# Side-chain review of a minibinder against a Nocardia anti-sigma factor

A leucine sits at the start of a helix in this Nocardia anti-sigma factor, a hydrophobic side chain in a stretch rich in acidic residues. A 63-residue minibinder is modelled against this site, using two helices and the loop between them. All structures and binding effects described here are computed, not measured in a laboratory.

Target sequence: MGVRVPADHRHLTMLRGITETALLLAEFALDEVTDLQVAIDEVVTGLVDAAIDGSTIACDLTVDRGRVAVCVSGTAGTRDVIDRNGLGWHVIRTITGTPIANIGGFDIMSGGYPVSVEFVRETGDRSR

Starting binder: SEEMEEFAEYLLELADDQAVRYAAFAKEHGKTLPAGNKPMHTEADIRRGLREHIRKIIRAVAQ

Co-folded model of the target and the binder:
Amino acid sequence: MGVRVPADHRHLTMLRGITETALLLAEFALDEVTDLQVAIDEVVTGLVDAAIDGSTIACDLTVDRGRVAVCVSGTAGTRDVIDRNGLGWHVIRTITGTPIANIGGFDIMSGGYPVSVEFVRETGDRSR
Amino acid sequence: SEEMEEFAEYLLELADDQAVRYAAFAKEHGKTLPAGNKPMHTEADIRRGLREHIRKIIRAVAQ
């Protein structure tokens, strides 16, 4: 499932509500929902802060037998949108283990740098 | 650090907000909350569990 919102802090509450509900309906444990939501919030906040005007943030969740894959994407005004030495990235790594960030070259059509952050969470316990 | 303190405050506020939403979700869907945690039926129980988990996250990040 995917959610698309304007890259604006005013829409982050709605994005959070939608992703939380999807994970709860997929019957993840509360601790797992919380972990994933914190990671998503950190990624989204960073992308919104760097986003070009008028762009969107996309959050795609793929749930498959005890596994969820998350991809958050947007269009940044700077190549330096991901600070791998910063607290935000440290939080994401601590929660998810091995997050992957991709930053493309400048895209003339969008007027910015395409960026995505992907991570996978596998339940160490049995899936529900 | 000041940045870490702001992060911790954000997480505790998130936990309180989540407790309200998760209790509402459980009531609307006529369900106890998902397995993987001890059964939690009230907003107070959910808040307590979420805050405990959030403190674990804070400690892990601070290492």
């Amino acid at each position: 499932m995917g959610v698309r919102v304007p890259a604006d802090h005013r829409h982050l509450t709605m994005l959070r509500g939608i992703t939380e509900t999807a994970l709860l309906l997929a019957e993840f444990a509360l601790d797992e929902v919380t972990d994933l939501q914190v990671a998503i919030d950190e990624v989204v906040t960073g992308l919104v802060d760097a986003a070009i005007d008028g762009s969107t943030i996309a959050c795609d969740l793929t749930v498959d037998r005890g596994r969820v894959a998350v991809c958050v994407s947007g269009t940044a005004g700077t190549r330096d949108v991901i600070d791998r030495n910063g607290l935000g990235w440290h939080v994401i790594r601590t929660i998810t283990g091995t997050p992957i960030a991709n930053i493309g070259g400048f895209d003339i059509m969008s007027g910015g740098y395409p960026v995505s952050v992907e991570f996978v969470r596998e339940t160490g316990d049995r899936s529900r | 650090s000041e940045e870490m303190e702001e992060f911790a405050e954000y997480l505790l506020e998130l936990a309180d907000d989540q407790a309200v939403r998760y209790a509402a979700f459980a009531k609307e869907h006529g369900k106890t909350l998902p397995a993987g945690n001890k059964p939690m039926h009230t907003e107070a129980d959910i808040r307590r569990g979420l805050r405990e988990h959030i403190r674990k996250i804070i400690r892990a990040v601070a290492q």

That leucine is target Leu30. Binder helix 1 runs from target Leu87 past Val38 and Glu20 to Leu24, the loop covers Leu30, and helix 2 meets target Asp31, Asp35 and His90. Each design below makes one substitution in the working design, meaning the best binder so far.

## 1. p.Val61Met

Binder Val61, near the end of helix 2, rests against target Val91 and Thr94, and its backbone hydrogen-bonds to His90. In our computational screen, p.Val61Met is predicted to weaken binding greatly. Methionine keeps those contacts and adds packing against His90, while binder Tyr10 loses its packing against target Asp41. The longer side chain may shift how the binder sits.

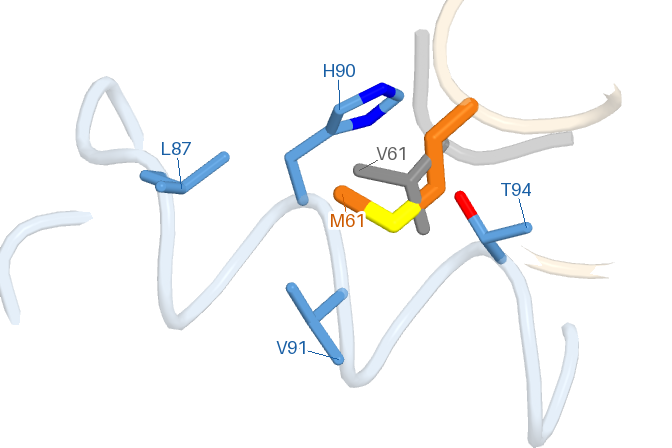
The p.Val61Met site, with the old side chain in gray, the new one in orange, and target Leu87, His90, Val91 and Thr94 in blue. Here and below, any dashes link polar atoms that lie close in one sampled model; a bond that most other predictions lack is treated as absent in the text.

## 2. p.His53Phe

Binder His53, in helix 2, hydrogen-bonds to target Asp35 and the Asp31 backbone, and lies against Asp31 and Thr34. Relative to the working design, p.His53Phe gives a far poorer predicted binder. The variant cannot be placed reliably on the target. Phenylalanine's ring has no hydrogen-bond donor, which probably makes it a poor partner for this acidic patch.

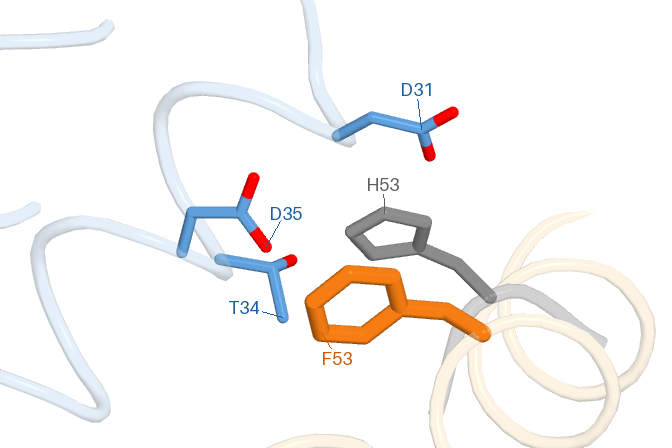
The p.His53Phe variant laid onto the earlier pose, beside target Asp31, Thr34 and Asp35.

## 3. p.Asn37Met

Binder Asn37 lies in the loop and makes no lasting contact with the target. The substitution p.Asn37Met is expected to weaken binding. Methionine finds no steady partner either, so the contacts do not explain the result.

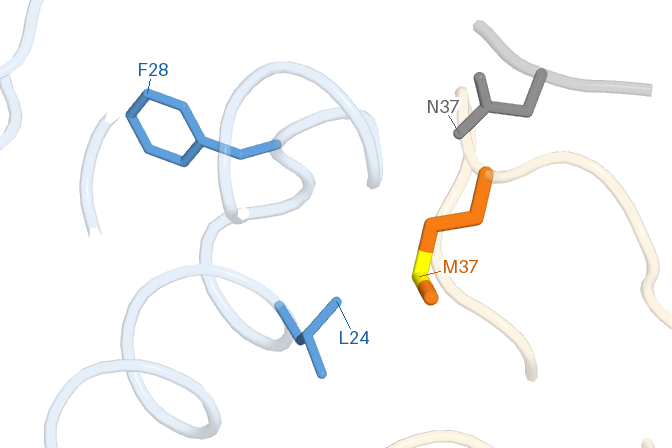
The p.Asn37Met site near target Leu24 and Phe28, with the old binder laid onto the new pose.

## 4. p.Leu50Gln

Binder Leu50, in helix 2, only grazes target Leu30 and Thr34. In the screen, p.Leu50Gln is predicted to leave binding about the same. Glutamine hydrogen-bonds to Thr34, perhaps just repaying the cost of shielding a polar group from water. Leucine stays in the working design.

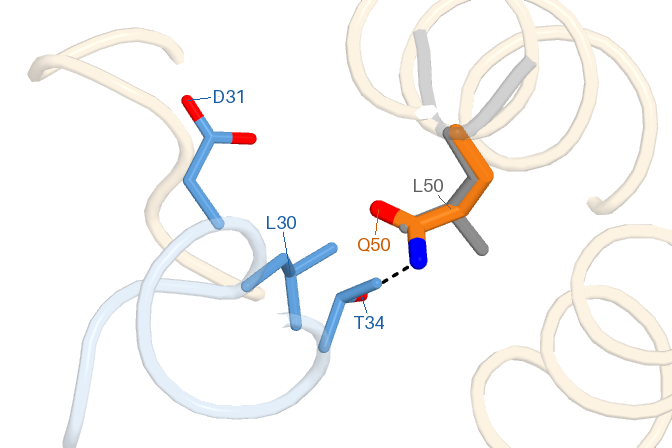
The p.Leu50Gln substitution beside target Leu30, Asp31 and Thr34.

## 5. p.Phe25Leu

Binder Phe25, in helix 1, covers target Leu24 and Leu25. Compared with the working design, p.Phe25Leu makes a poorer binder in the model. The new leucine merely brushes target Leu24, suggesting that this patch needs reach as well as hydrophobicity.

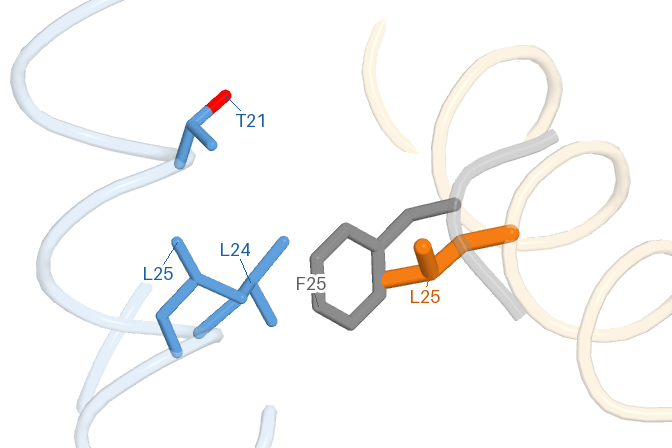
The p.Phe25Leu substitution facing target Thr21, Leu24 and Leu25.

## 6. p.Tyr10Asn

Binder Tyr10, in helix 1, lies against target Asp41 and hydrogen-bonds to it. The substitution p.Tyr10Asn is expected to leave binding much as it is. Asparagine makes no steady target contact, so the tyrosine's bond seems to add little, perhaps because water serves Asp41 equally well. Tyrosine is retained.

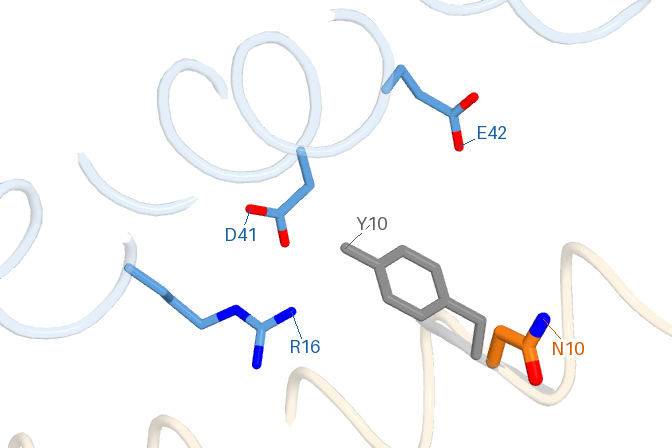
The p.Tyr10Asn substitution with target Arg16, Asp41 and Glu42.

## 7. p.His53Asn

Binder His53 bridges target Asp35 and the Asp31 backbone while touching Thr34. Our screen predicts that p.His53Asn weakens binding sharply. Asparagine keeps both hydrogen bonds but loses the packing against Thr34. Together with design 2, this suggests that the position needs both a ring's shape and polar nitrogens, which histidine combines.

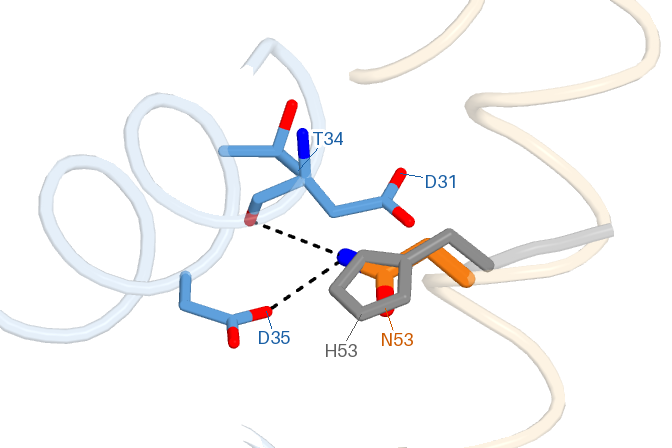
The p.His53Asn substitution among target Asp31, Thr34 and Asp35.

## 8. p.Leu50Asp

Binder Leu50 sits just within reach of target Leu30 and Thr34. Relative to the working design, p.Leu50Asp yields a poorer predicted binder. Aspartate hydrogen-bonds to Thr34, as glutamine does, while binder Gln18 loses its bond to target Glu20. Since neutral glutamine is tolerated, the likely cost is a negative charge close to an acidic surface.

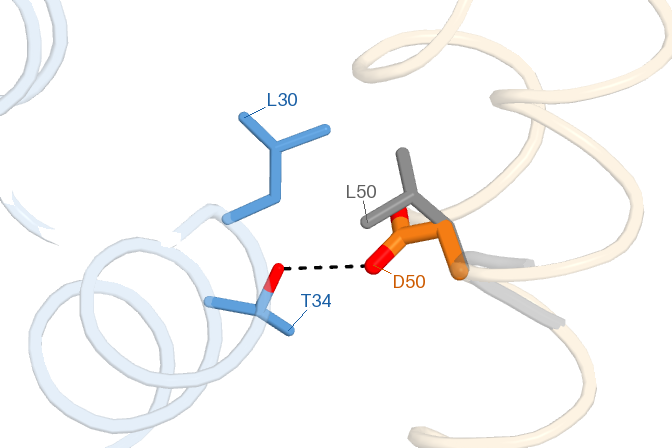
The p.Leu50Asp substitution next to target Leu30 and Thr34.

## 9. p.Gln18His

Binder Gln18, in helix 1, hydrogen-bonds to both target Glu20 and Thr34. The substitution p.Gln18His is expected to weaken binding severely. Histidine makes neither bond and lies against target Gln37 instead. Its rigid ring probably cannot span the two partners as glutamine's flexible side chain does.

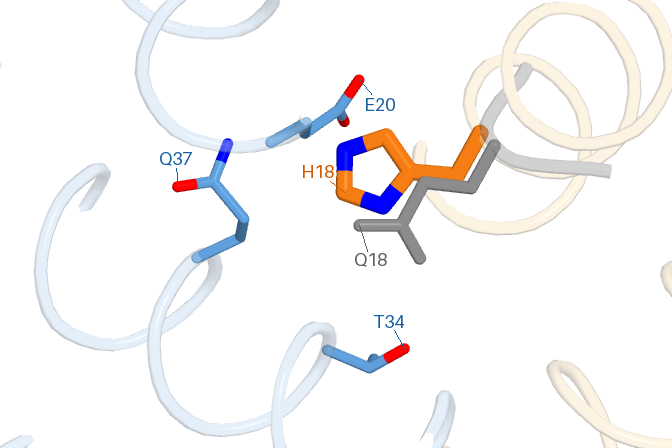
The p.Gln18His substitution with target Glu20, Thr34 and Gln37.

## 10. p.Ile54Val

Binder Ile54, in helix 2, makes only glancing contact with target Thr34. In our computational screen, p.Ile54Val is predicted to strengthen binding, and it enters the working design. Valine touches Thr34 just as lightly. Elsewhere, binder Pro34 gains contact with target Ala29, and binder Phe7 loses contact with target Glu42. The smaller side chain may let the binder settle differently, but its own contacts do not explain the gain.

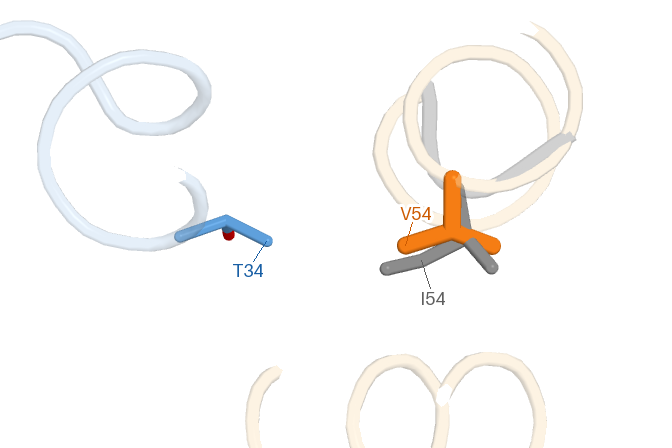
The p.Ile54Val substitution near target Thr34.

## 11. p.Val61His

Binder Val61 occupies the surface formed by target His90, Val91 and Thr34. Against the updated working design, p.Val61His makes a far poorer predicted binder. Histidine touches all three and target Leu87, and hydrogen-bonds to Thr34. As with methionine, added contacts bring no benefit, which suggests that the spot suits a compact side chain.

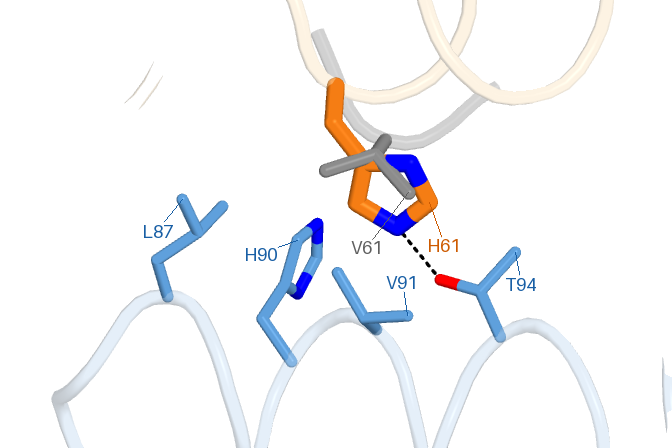
The p.Val61His substitution against target Leu87, His90, Val91 and Thr94.

## 12. p.Phe25Val

The ring of binder Phe25 spans target Leu24 and Leu25. The substitution p.Phe25Val is expected to weaken binding greatly. Valine holds no steady contact there, and binder Leu14 and Pro34 lose packing too. The order of phenylalanine, leucine and valine fits a need for reach, and valine's lower helix propensity may add to the cost.

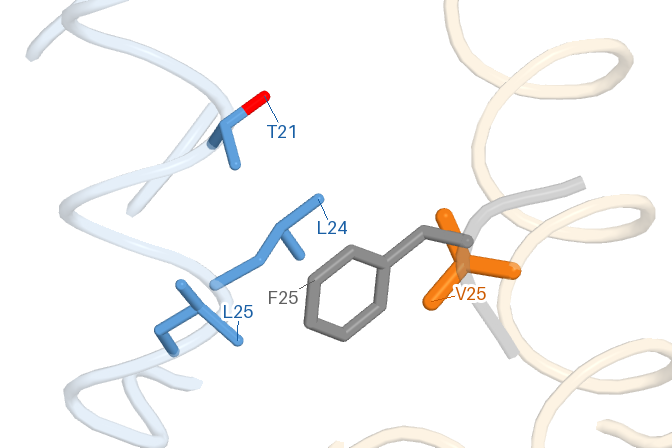
The p.Phe25Val substitution opposite target Thr21, Leu24 and Leu25.

## 13. p.Leu14Asp

Binder Leu14, in helix 1, leans on target Arg16. The screen predicts essentially unchanged binding for p.Leu14Asp. Aspartate forms a salt bridge with Arg16, but binder Gln18 loses its hydrogen bonds to target Glu20 and Thr34. The gain and losses plausibly cancel, and leucine stays.

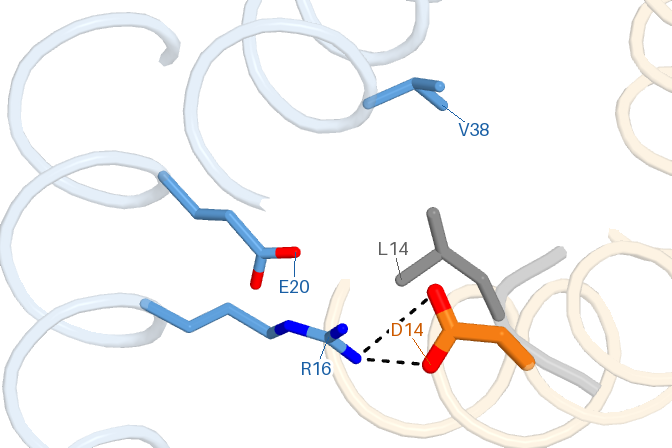
The p.Leu14Asp substitution with target Arg16, Glu20 and Val38.

## 14. p.Ala35Ile

Binder Ala35, in the loop, touches target Leu30. Relative to the working design, p.Ala35Ile makes a better predicted binder and is carried forward. Isoleucine contacts both Leu30 and Asp31. New hydrogen bonds join the binder Gly36 backbone to target Asp31, and binder Tyr22 to target Glu20. The branched side chain probably covers more of Leu30 and steadies the loop.

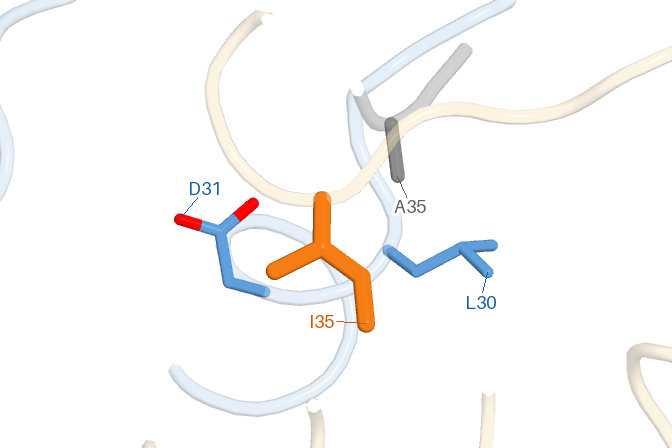
The p.Ala35Ile substitution beside target Leu30 and Asp31.

## 15. p.Ile46Phe

Binder Ile46 meets target Leu30 from helix 2. The substitution p.Ile46Phe is expected to weaken binding. Phenylalanine still reaches Leu30, but binder Tyr22 loses contact with target Val33. The ring may crowd the side chains already gathered around that leucine.

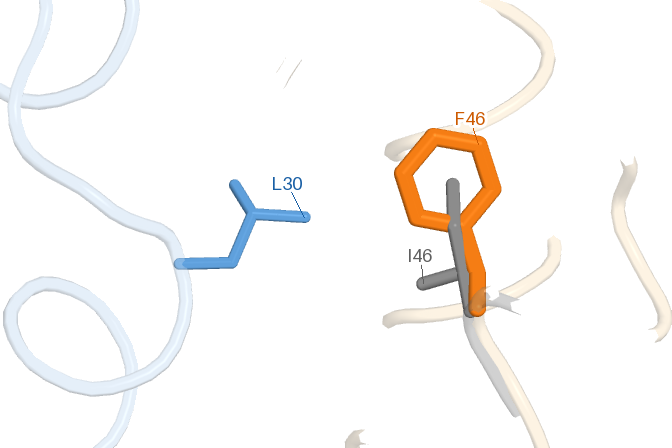
The p.Ile46Phe substitution next to target Leu30.

## 16. p.His29Asn

Binder His29, at the end of helix 1, only skims target Leu25 in the working design. In our screen, p.His29Asn is predicted to leave binding about the same. Asparagine has no lasting target contact, consistent with an edge position that contributes little. Histidine remains.

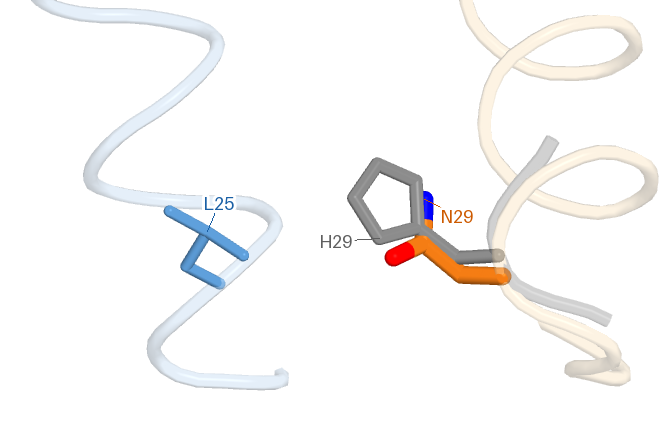
The p.His29Asn substitution near target Leu25.

## 17. p.Tyr22Phe

Binder Tyr22, in helix 1, nestles among target Glu20, Leu24, Leu30 and Val33 and hydrogen-bonds to Glu20. Compared with the working design, p.Tyr22Phe gives a better predicted binder and is kept. Phenylalanine preserves the packing without the hydrogen bond, and binder Gln18 gains packing against Glu20. In this largely nonpolar pocket, stripping water from the hydroxyl may cost more than its bond returns.

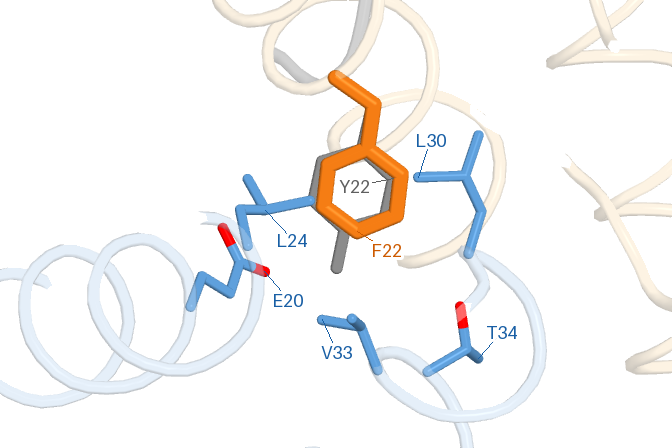
The p.Tyr22Phe substitution among target Glu20, Leu24, Leu30, Val33 and Thr34.

## 18. p.Pro34Tyr

Binder Pro34, in the loop, rests on target Ala29 and shares a backbone-to-backbone hydrogen bond with Leu30. The substitution p.Pro34Tyr is expected to leave binding roughly as it is. Tyrosine loses the Ala29 contact but keeps the backbone bond, suggesting that the main chain matters more here. Proline is retained.

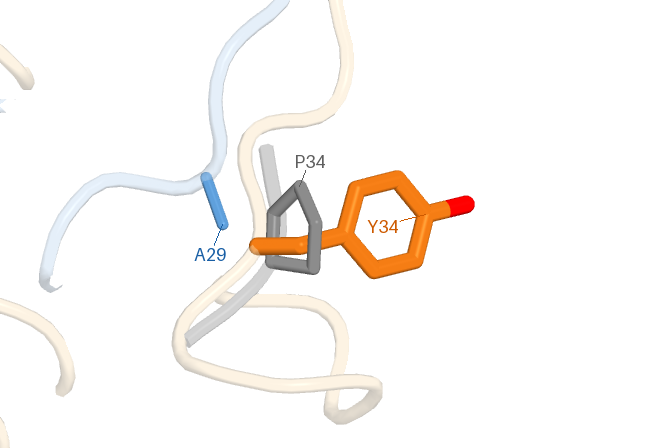
The p.Pro34Tyr substitution beside target Ala29.

## The resulting binder

The best design overall is p.Ala35Ile + p.Ile54Val + p.Tyr22Phe, which is predicted to bind far better than the starting binder and has a confidently modelled interface.

Final binder: SEEMEEFAEYLLELADDQAVRFAAFAKEHGKTLPIGNKPMHTEADIRRGLREHVRKIIRAVAQ

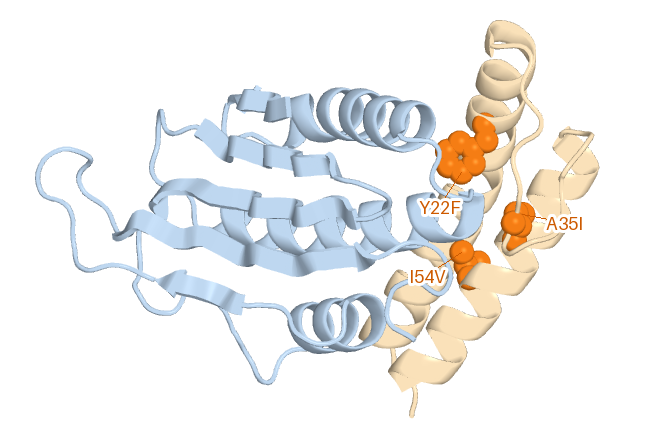
The whole final complex, with the target in pale blue, the binder in pale orange, and the side chains that differ from the start as orange spheres.

## What this target wants from a binder

The predictions favor a well-fitted hydrophobic cover over target Leu24, Leu25 and Leu30. On the binder, that means phenylalanine at positions 22 and 25 and isoleucine at 35 and 46, with Leu33 and Leu50 also in contact. They equally favor two precise polar anchors: binder Gln18 between target Glu20 and Thr34, and binder His53 against target Asp31, Thr34 and Asp35. Further along helix 2, compact valine is the preferred residue among those tried at binder positions 54 and 61.

The predictions argue against shrinking binder position 25, enlarging 46 or 61, placing a negative charge at 50, or replacing either anchor. Binder Asn37 also fares better than methionine, for no evident reason at the interface. Binder positions 10, 14, 29 and 34 each tolerate the one alternative tried. An added hydrogen bond or salt bridge is not enough to improve predicted binding here, so each should be weighed against the packing and the anchors it might disturb.